The binder covered a largely hydrophobic surface of ammodytoxin C, a basic phospholipase A2 from the venom of Vipera ammodytes ammodytes. The surface ran from the N-terminal helices, across a neighboring loop, to a stretch near the C-terminus. No binding measurements were used here, and every structure and effect is a prediction.

Target sequence: SLLEFGMMILGETGKNPLTSYSFYGCYCGVGGKGTPKDATDRCCFVHDCCYGNLPDCSPKTDRYKYHRENGAIVCGKGTSCENRICECDRAAAICFRKNLKTYNYIYRNYPDILCKEESEKC

The binder was an antibody Fv with a heavy chain (HC) and a light chain (LC), each numbered sequentially rather than by an antibody scheme.

Starting design: VH: QVQLVQSGAEVKKPGASVKVSCKASGYTFINYIMNWMRQAPGQGLEWMGWIMPPYGVPKYADKFQGRVTFTLDTSISTAYMELSRLRSDDTAVYYCARSDNKRSPFDYWGQGTLVTVSS VL: DVVMTQSPLSLPVTLGQPASISCRSSQSLVYWFGMILLHWYLQKPGQSPQLLIYKASNRFSGVPDRFSGSGSGTDFTLKISRVEAEDVGVYYCMQSYKYPFTFGQGTKLEIK

Backbone model:
Amino acid sequence: SLLEFGMMILGETGKNPLTSYSFYGCYCGVGGKGTPKDATDRCCFVHDCCYGNLPDCSPKTDRYKYHRENGAIVCGKGTSCENRICECDRAAAICFRKNLKTYNYIYRNYPDILCKEESEKC
Amino acid sequence: QVQLVQSGAEVKKPGASVKVSCKASGYTFINYIMNWMRQAPGQGLEWMGWIMPPYGVPKYADKFQGRVTFTLDTSISTAYMELSRLRSDDTAVYYCARSDNKRSPFDYWGQGTLVTVSS
Amino acid sequence: DVVMTQSPLSLPVTLGQPASISCRSSQSLVYWFGMILLHWYLQKPGQSPQLLIYKASNRFSGVPDRFSGSGSGTDFTLKISRVEAEDVGVYYCMQSYKYPFTFGQGTKLEIK
């Protein structure tokens, strides 16, 4: 669920997920269209695509189990949906961590009206 | 320390316009959203909208759409609110206040600017 | 628009006693990650509003621990454990869930 995803983001990046990633660029948060603004926004684009591969799952509300081994995220066992949701969230959290060097504070409140370009295909 | 300093009180006639300034200091201006509120005498608070400094993109409450304009001068860390076609019921104290994101509260407020609209 | 309803509108309190202010929203204010987009402000006489509590229960920097917020969904409460003279003013709740952002009518706290 978004609760587990938020905890993963906090653990990987040290950043508050609501304030740092909920409104970032064109793809982080609710909705998505246009060209991703940067590598961090592209993490969200790929994450949106990952959820798009799970049309019969409920990624926002279905809770899954995970733990950390030497800092690394390890998805636990659950339903097929829960396992696949966890892997989508894990990949995005890792992606955010890898791209912290280029995280751009001015994109964290990016206005939707400026996401004008044709959406990229997954 | 975060500080928002607004321009002084104004007296206007109906039909005129008023422009209120809000000068920010003590933080990186382009990293925060500037909001505008008003409070009629003896009344509660009313949100008028916001503007985002890096982009100059405003969001207006529908009630004020077409009469209010938010602008910025980022070189002097200043936000402006201009209200046109003033009516007597626009008499109020106008506040600027900053917020962190599109859904966060207003953590620091300007001192307020009284605008009086009378014949 | 989301309607925010406060009660009571007037709250006379004896110095040193607790106070409680209720705020109800016309819809749920629960956002992503379980965040509650309900905030409390105090406007002291002759002053600008100041942030007290954000996201229902978090005290803003410099706010004394006698102030606490609680609630979920549509019903929210601000509590002052022991009212002091400096707590006099009008208390407003505000939602930031949906545009336009809307405030409650205010609760005027006075020492009796």
């Amino acid at each position: 669920s978004l609760l587990e995803f938020g905890m993963m983001i906090l653990g990987e990046t040290g950043k508050n997920p609501l304030t740092s990633y909920s409104f970032y660029g064109c793809y982080c948060g609710v909705g998505g269209k246009g060209t991703p603004k940067d590598a961090t926004d592209r993490c969200c684009f790929v994450h949106d695509c990952c959820y798009g591969n799970l049309p019969d799952c409920s990624p926002k509300t279905d809770r899954y189990k995970y733990h950390r081994e030497n800092g690394a995220i390890v998805c636990g066992k659950g339903t097929s949906c829960e396992n696949r949701i966890c892997e989508c969230d894990r990949a995005a959290a890792i992606c955010f961590r890898k791209n912290l060097k280029t995280y751009n504070y001015i994109y964290r409140n990016y206005p939707d009206i400026l996401c004008k370009e044709e959406s990229e295909k997954c | 320390q975060v500080q928002l300093v607004q321009s002084g009180a104004e007296v206007k006639k109906p039909g005129a316009s008023v422009k209120v300034s809000c000068k920010a200091s003590g933080y990186t201006f382009i990293n925060y959203i500037m909001n505008w509120m008003r409070q009629a005498p003896g009344q509660g608070l009313e949100w008028m909208g916001w503007i985002m400094p890096p982009y100059g993109v405003p969001k207006y409450a529908d009630k004020f759409q077409g009469r209010v304009t938010f602008t910025l001068d980022t070189s002097i860390s200043t936000a402006y609110m201009e209200l046109s076609r003033l009516r007597s019921d626009d008499t109020a104290v106008y506040y600027c206040a900053r917020s962190d994101n599109k859904r966060s509260p207003f953590d620091y407020w300007g001192q307020g600017t009284l605008v009086t609209v009378s014949s | 628009d989301v309607v925010m309803t406060q009660s009571p509108l007037s709250l006379p309190v004896t110095l040193g006693q607790p106070a409680s202010i209720s705020c109800r929203s016309s819809q749920s204010l629960v956002y992503w990650f379980g965040m509650i987009l309900l905030h409390w402000y105090l406007q002291k006489p002759g002053q600008s509003p100041q942030l007290l509590i954000y996201k229902a229960s978090n005290r803003f920097s410099g706010v004394p621990d006698r102030f606490s917020g609680s609630g979920s969904g549509t019903d929210f409460t601000l509590k002052i454990s022991r009212v002091e003279a400096e707590d006099v003013g009008v208390y407003y709740c505000m939602q930031s869930y949906k545009y336009p952002f809307t405030f409650g009518q205010g609760t005027k706290l006075e020492i009796k």

Each round changed the best design so far, called the parent, and was compared with it.

## Round 1: HC Asn31 and Asp100

HC asparagine 31 was changed to aspartate, and HC aspartate 100 to glutamate. Asn31 had rested on target Tyr105 and made a backbone hydrogen bond to Arg108. Asp100 had made backbone hydrogen bonds to target Arg108 and Asn109, plus a salt bridge with Arg108.

The pair was predicted to improve binding and was kept. HC Asp31 only grazed target Arg108, and HC Glu100 target Asn109. Meanwhile, LC Trp32 left target Leu2 and gained a hydrogen bond to the Gly29 backbone. The thinner local contacts did not explain the gain, which may have reflected a shift in the Fv's seating.

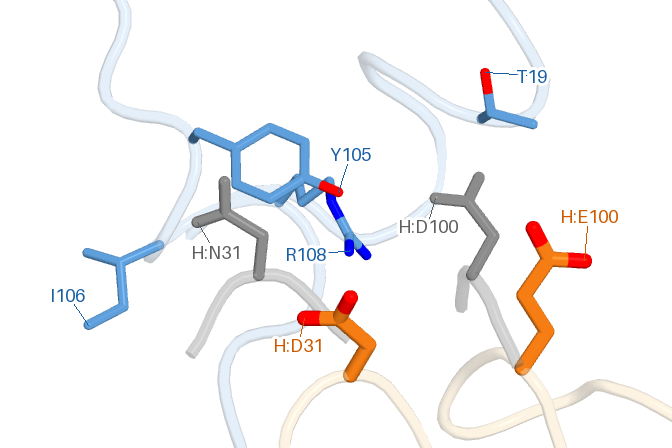
HC asparagine 31 to aspartate and aspartate 100 to glutamate, with old side chains in gray, new ones in orange, and target Tyr105, Ile106 and Arg108 in blue. Here and below, any dashes link polar atoms that lie close in one sampled model; some don't hold up in repeat predictions, and the text doesn't count them.

## Round 2: LC Trp32

LC tryptophan 32 was changed to glutamine. The tryptophan had lain against target Phe5, Cys28, Gly29 and Cys44 and hydrogen-bonded to the Gly29 backbone.

The calculation disfavored the change, and the parent stayed. Gln32 reached only target Leu2 and Gly29, and contacts shifted elsewhere, with HC Lys102 losing its backbone hydrogen bond to target Asn109. In this parent, the large ring probably helped to seat the binder.

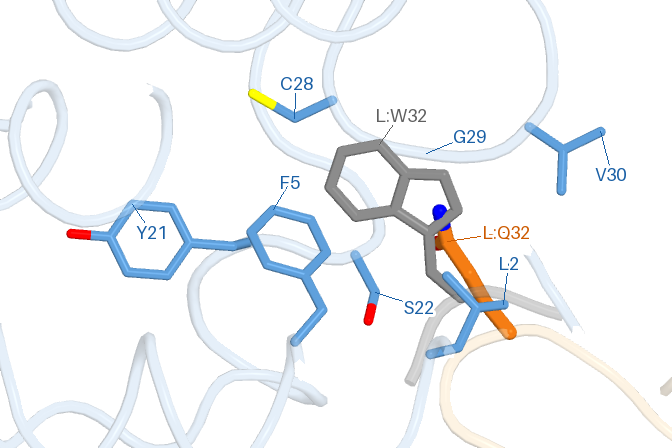
LC tryptophan 32 to glutamine, with target Leu2, Phe5, Cys28 and Gly29.

## Round 3: HC Met52 and LC Met35

The changes were HC methionine 52 to phenylalanine and LC methionine 35 to tyrosine. Met52 had touched target Asn109 and Pro111, and Met35 target Leu18 and Phe23.

Together they were predicted to impair binding and were dropped. The variant could not be placed reliably on the target. Rigid rings may have fitted less easily than flexible methionines, though neither change was tested alone.

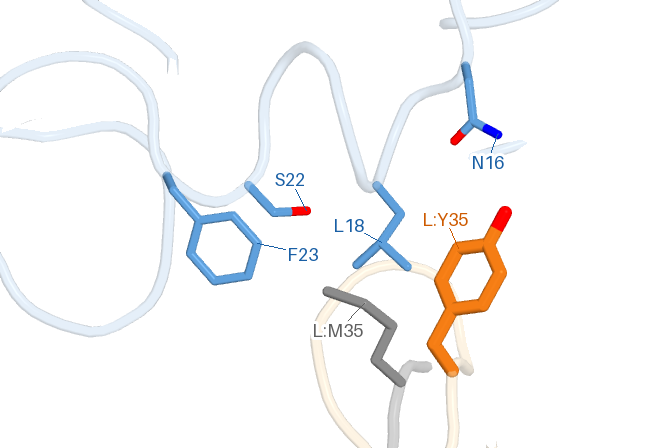
LC methionine 35 to tyrosine, with target Leu18, Ser22 and Phe23.

## Round 4: LC Trp32, Gly34 and Tyr97

Three LC changes came together: tryptophan 32 to glutamate, glycine 34 to methionine and tyrosine 97 to aspartate. Trp32 had sat among target Phe5, Cys28, Gly29 and Cys44, Gly34 had skimmed target Leu2 and Leu3, and Tyr97 had leaned on target Val30.

The set was predicted to be very harmful and was discarded. No dependable pose emerged. Trading two aromatic rings for carboxylates beside a nonpolar surface was plausibly costly, as added bulk at position 34 may have been.

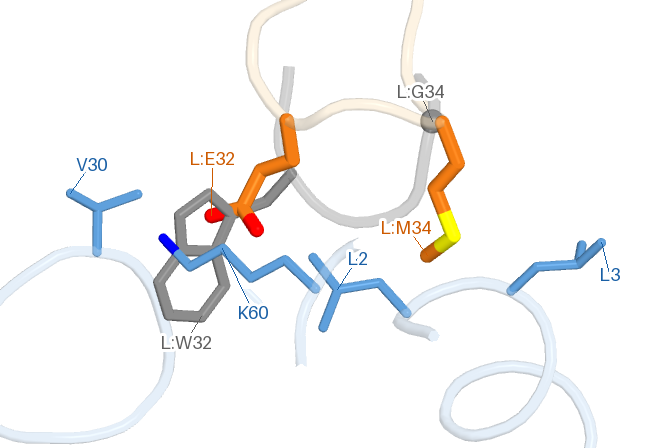
LC tryptophan 32 to glutamate and glycine 34 to methionine, with the parent overlaid on the variant's pose near target Leu2, Leu3, Val30 and Lys60.

## Round 5: HC Val57

HC valine 57, which had contacted target Leu114, was changed to serine.

This single change was predicted to diminish binding greatly, so valine stayed. The binder's position became uncertain. A small polar side chain probably could not replace valine's hydrophobic contact with the target's C-terminal stretch.

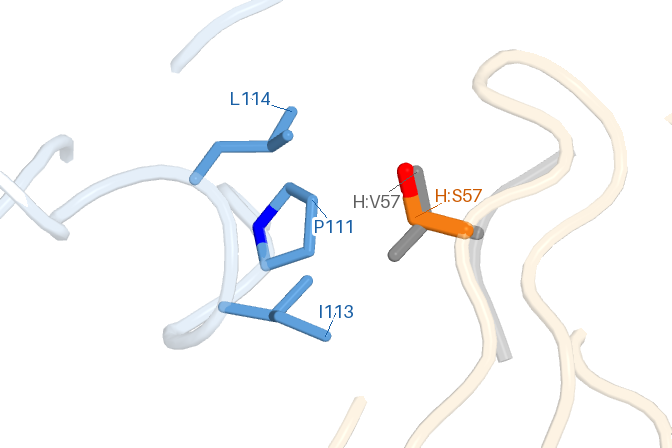
HC valine 57 to serine, with target Pro111, Ile113 and Leu114.

## Round 6: HC Pro58

HC proline 58 was changed to tyrosine. The proline had made no lasting contact with the target.

The variant was inferior by the score and was set aside. It gave no trustworthy pose from which to read contacts. A bulky ring may have disturbed the loop carrying neighboring HC Val57.

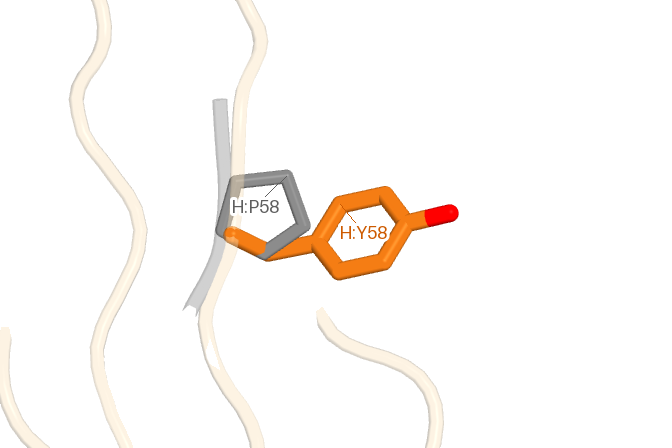
HC proline 58 to tyrosine, with no target residue near enough to draw.

## Round 7: HC Pro105

HC proline 105, in the third HC binding loop, was changed to tyrosine. This proline also lacked a consistent target contact.

The change was predicted to boost binding and joined the parent. HC Tyr105 made no steady contact either, so contacts did not account for the result. An effect on loop shape was one possibility.

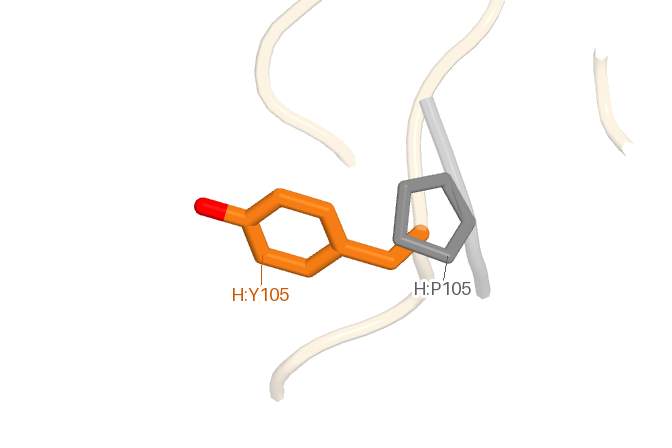
HC proline 105 to tyrosine, with no target residue within drawing range.

## Round 8: HC Pro54 and LC Trp32

This round combined HC proline 54 to lysine with LC tryptophan 32 to glutamine. Pro54 had no stable contact, whereas Trp32 had touched target Cys28, Gly29, Val30 and Cys44 and hydrogen-bonded to the Gly29 backbone.

The pair was favored by the calculation and carried forward. Lys54 found no steady partner, Gln32 kept only target Gly29, and HC Met52 lost target Asn109, none of which explained the gain. Since the same glutamine was disfavored in round 2, the difference presumably lay with Lys54 or with the parent now carrying HC Tyr105.

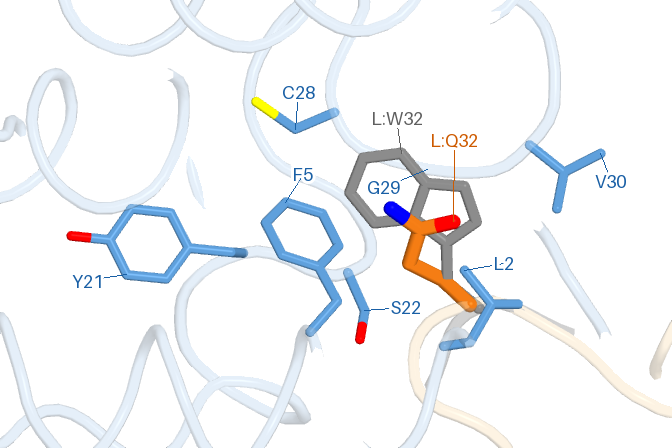
LC tryptophan 32 to glutamine, with target Cys28, Gly29 and Val30.

## Round 9: HC Pro58, Ser99 and Glu100

The HC changes were proline 58 to alanine, serine 99 to glycine and glutamate 100 to leucine. Only Glu100 had regularly reached the target, brushing Asn109.

The trio was predicted to be slightly helpful and was retained. Ala58 lightly met target Ile113, Leu100 still brushed target Asn109, and Gly99 had no steady contact. HC Val57 gained contact with target Pro111, which may have supplied the small benefit, though no single change could be credited.

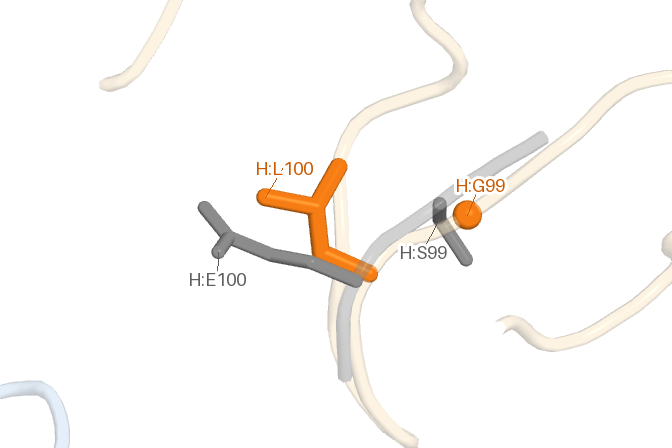
HC glutamate 100 to leucine and serine 99 to glycine, with no target residue close enough to show.

## Round 10: HC Lys102

HC lysine 102 was changed to tyrosine. On the target, the lysine had lain against Phe23, made a backbone hydrogen bond to Asn109, bonded to the Tyr110 backbone and formed a salt bridge with Asp112.

The change was predicted to be harmless but no advance, and lysine stayed. Tyr102 spread over target Phe23 and Asn109 through Asp112, while HC Trp50 and Lys59 picked up target Ile113. Broader packing apparently offset the lost polar bonds.

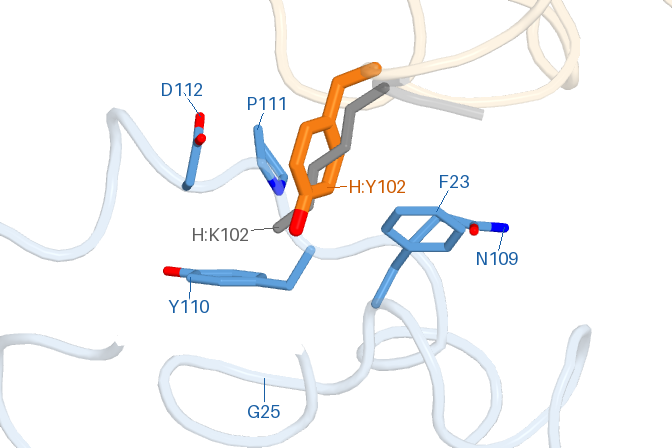
HC lysine 102 to tyrosine, with target Phe23, Asn109, Tyr110, Pro111 and Asp112.

## Round 11: HC Lys54 and Asn101

HC lysine 54 was changed back to proline, and HC asparagine 101 to glycine. Lys54 had no regular partner, while Asn101 had rested against target Phe23.

The calculation strongly disfavored the pair, leaving the parent unchanged. No reliable complex was obtained. Glycine may have removed the Phe23 contact and loosened the loop, but the restored proline could also have contributed.

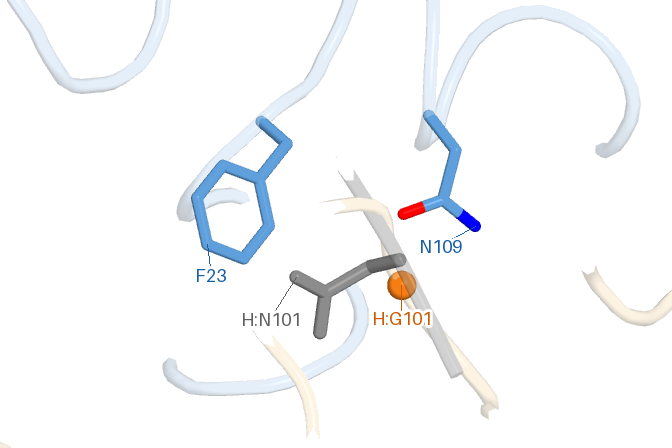
HC asparagine 101 to glycine, with target Phe23 and Asn109.

## Round 12: HC Val57, Asn101 and Arg103

The HC changes were valine 57 to tyrosine, asparagine 101 to lysine and arginine 103 to tyrosine. Val57 had touched target Pro111 and Ile113. The other two had flanked target Phe23, with Arg103 also salt-bridged to target Asp112.

This variant was far inferior by the score and was dropped. Its placement was too uncertain to interpret. Crowding at position 57 and loss of the salt bridge were both plausible causes, inseparable from the effect of the new lysine.

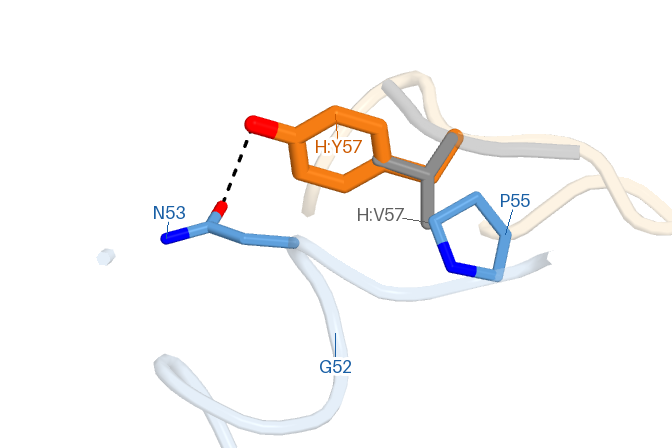
HC valine 57 to tyrosine, with the parent overlaid on the variant's pose near target Gly52, Asn53 and Pro55.

## Round 13: HC Ile33

HC isoleucine 33, in marginal contact with target Asn109, was changed to valine.

The change was predicted to improve binding slightly and was adopted. Val33 kept the faint contact, and HC Met52 regained its packing against target Asn109. Removing one carbon perhaps gave the methionine room to settle.

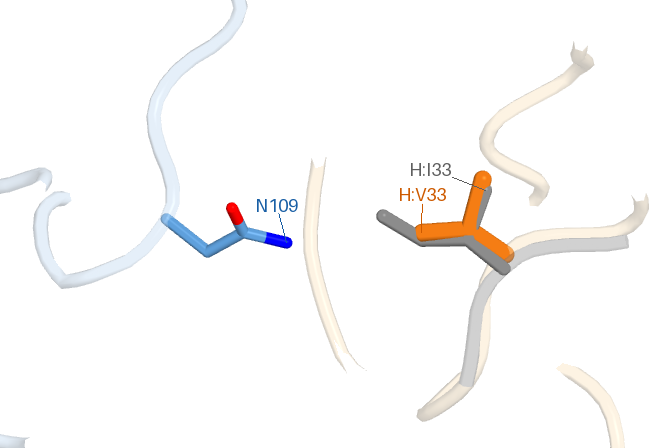
HC isoleucine 33 to valine, with target Asn109.

## Round 14: LC Met35

LC methionine 35 was changed to serine. The methionine had spanned target Leu18 and Phe23.

Serine was predicted to be slightly harmful and was not kept. It scarcely reached target Leu18 and lost Phe23, suggesting that a longer nonpolar side chain covered this patch better.

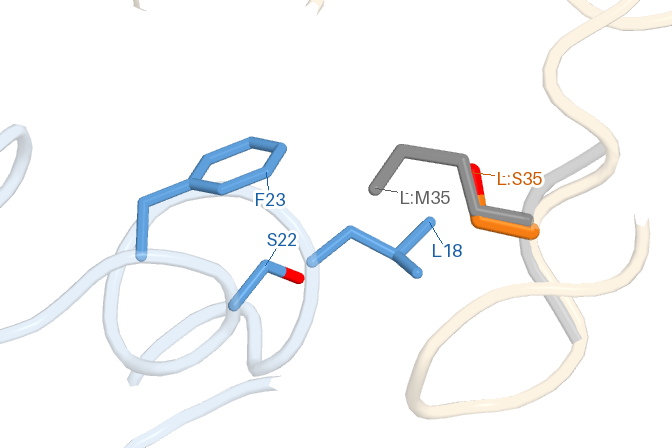
LC methionine 35 to serine, with target Leu18, Ser22 and Phe23.

## Round 15: HC Trp50 and Met52

The changes were HC tryptophan 50 to histidine and HC methionine 52 to isoleucine. Trp50 had grazed target Pro111, and Met52 had covered target Asn109 and Pro111.

The variant was about level by the score, so the parent stood. His50 had no steady contact, and Ile52 kept only target Pro111. HC Lys102 gained packing against target Asn109 while HC Tyr55 lost target Leu114, so gains and losses seemed to cancel.

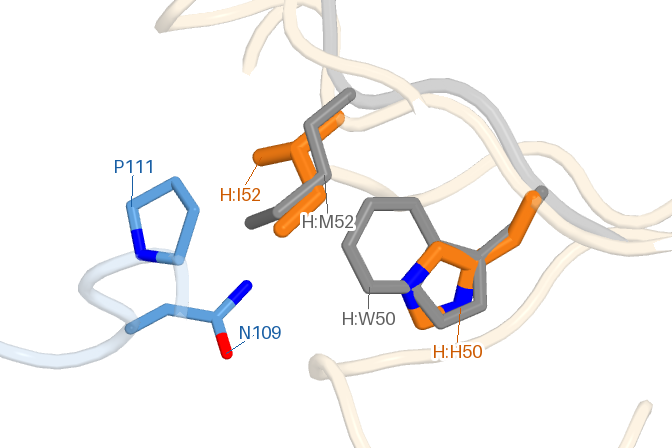
HC tryptophan 50 to histidine and methionine 52 to isoleucine, with target Asn109 and Pro111.

## The resulting design

The best design came from round 13. It was far superior to the start by the score, with a confidently predicted interface. It carried HC Asp31, Val33, Lys54, Ala58, Gly99, Leu100 and Tyr105, together with LC Gln32.

Final design: VH: QVQLVQSGAEVKKPGASVKVSCKASGYTFIDYVMNWMRQAPGQGLEWMGWIMPKYGVAKYADKFQGRVTFTLDTSISTAYMELSRLRSDDTAVYYCARGLNKRSYFDYWGQGTLVTVSS VL: DVVMTQSPLSLPVTLGQPASISCRSSQSLVYQFGMILLHWYLQKPGQSPQLLIYKASNRFSGVPDRFSGSGSGTDFTLKISRVEAEDVGVYYCMQSYKYPFTFGQGTKLEIK

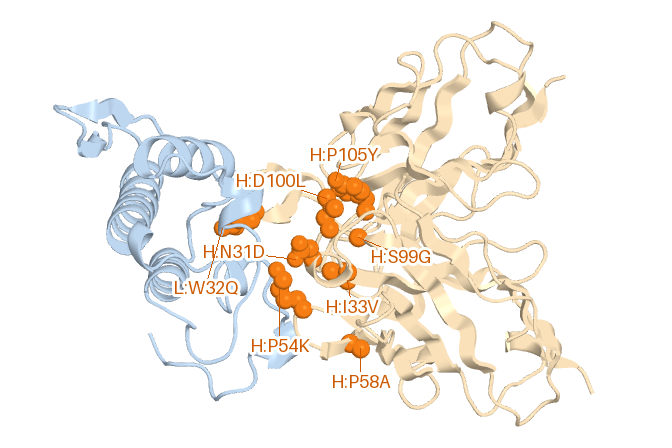
The whole final complex, with the target in pale blue, the binder in pale orange and side chains that differ from the start as orange spheres.

## What the predictions favored

The predictions favored surrounding target Phe23 with HC Asn101, Lys102 and Arg103 and LC Tyr31 and Met35. The two basic residues also paired with target Asp112, although tyrosine served about as well at HC 102. At LC 35, methionine was modestly preferred to serine.

Target Pro111, Ile113 and Leu114 suited a compact hydrophobic side chain at HC 57, supported by an aliphatic one at HC 52. Three aromatic residues made broad contacts but were never varied: HC Tyr55 on target Tyr110, Pro111 and Leu114; LC Tyr31 on target Phe23, Gly29 and Val30; and LC Phe33 among target Phe5, Gly6, Ile9, Pro17, Leu18 and Tyr21.

Most retained changes lay at the margins of this core, and the preference at LC 32 depended on context. The predictions argued against serine at HC 57 and tyrosine at HC 58. Less specifically, they disfavored combinations that put acids in place of LC aromatics, rings in place of both methionines, or glycine or lysine at HC 101.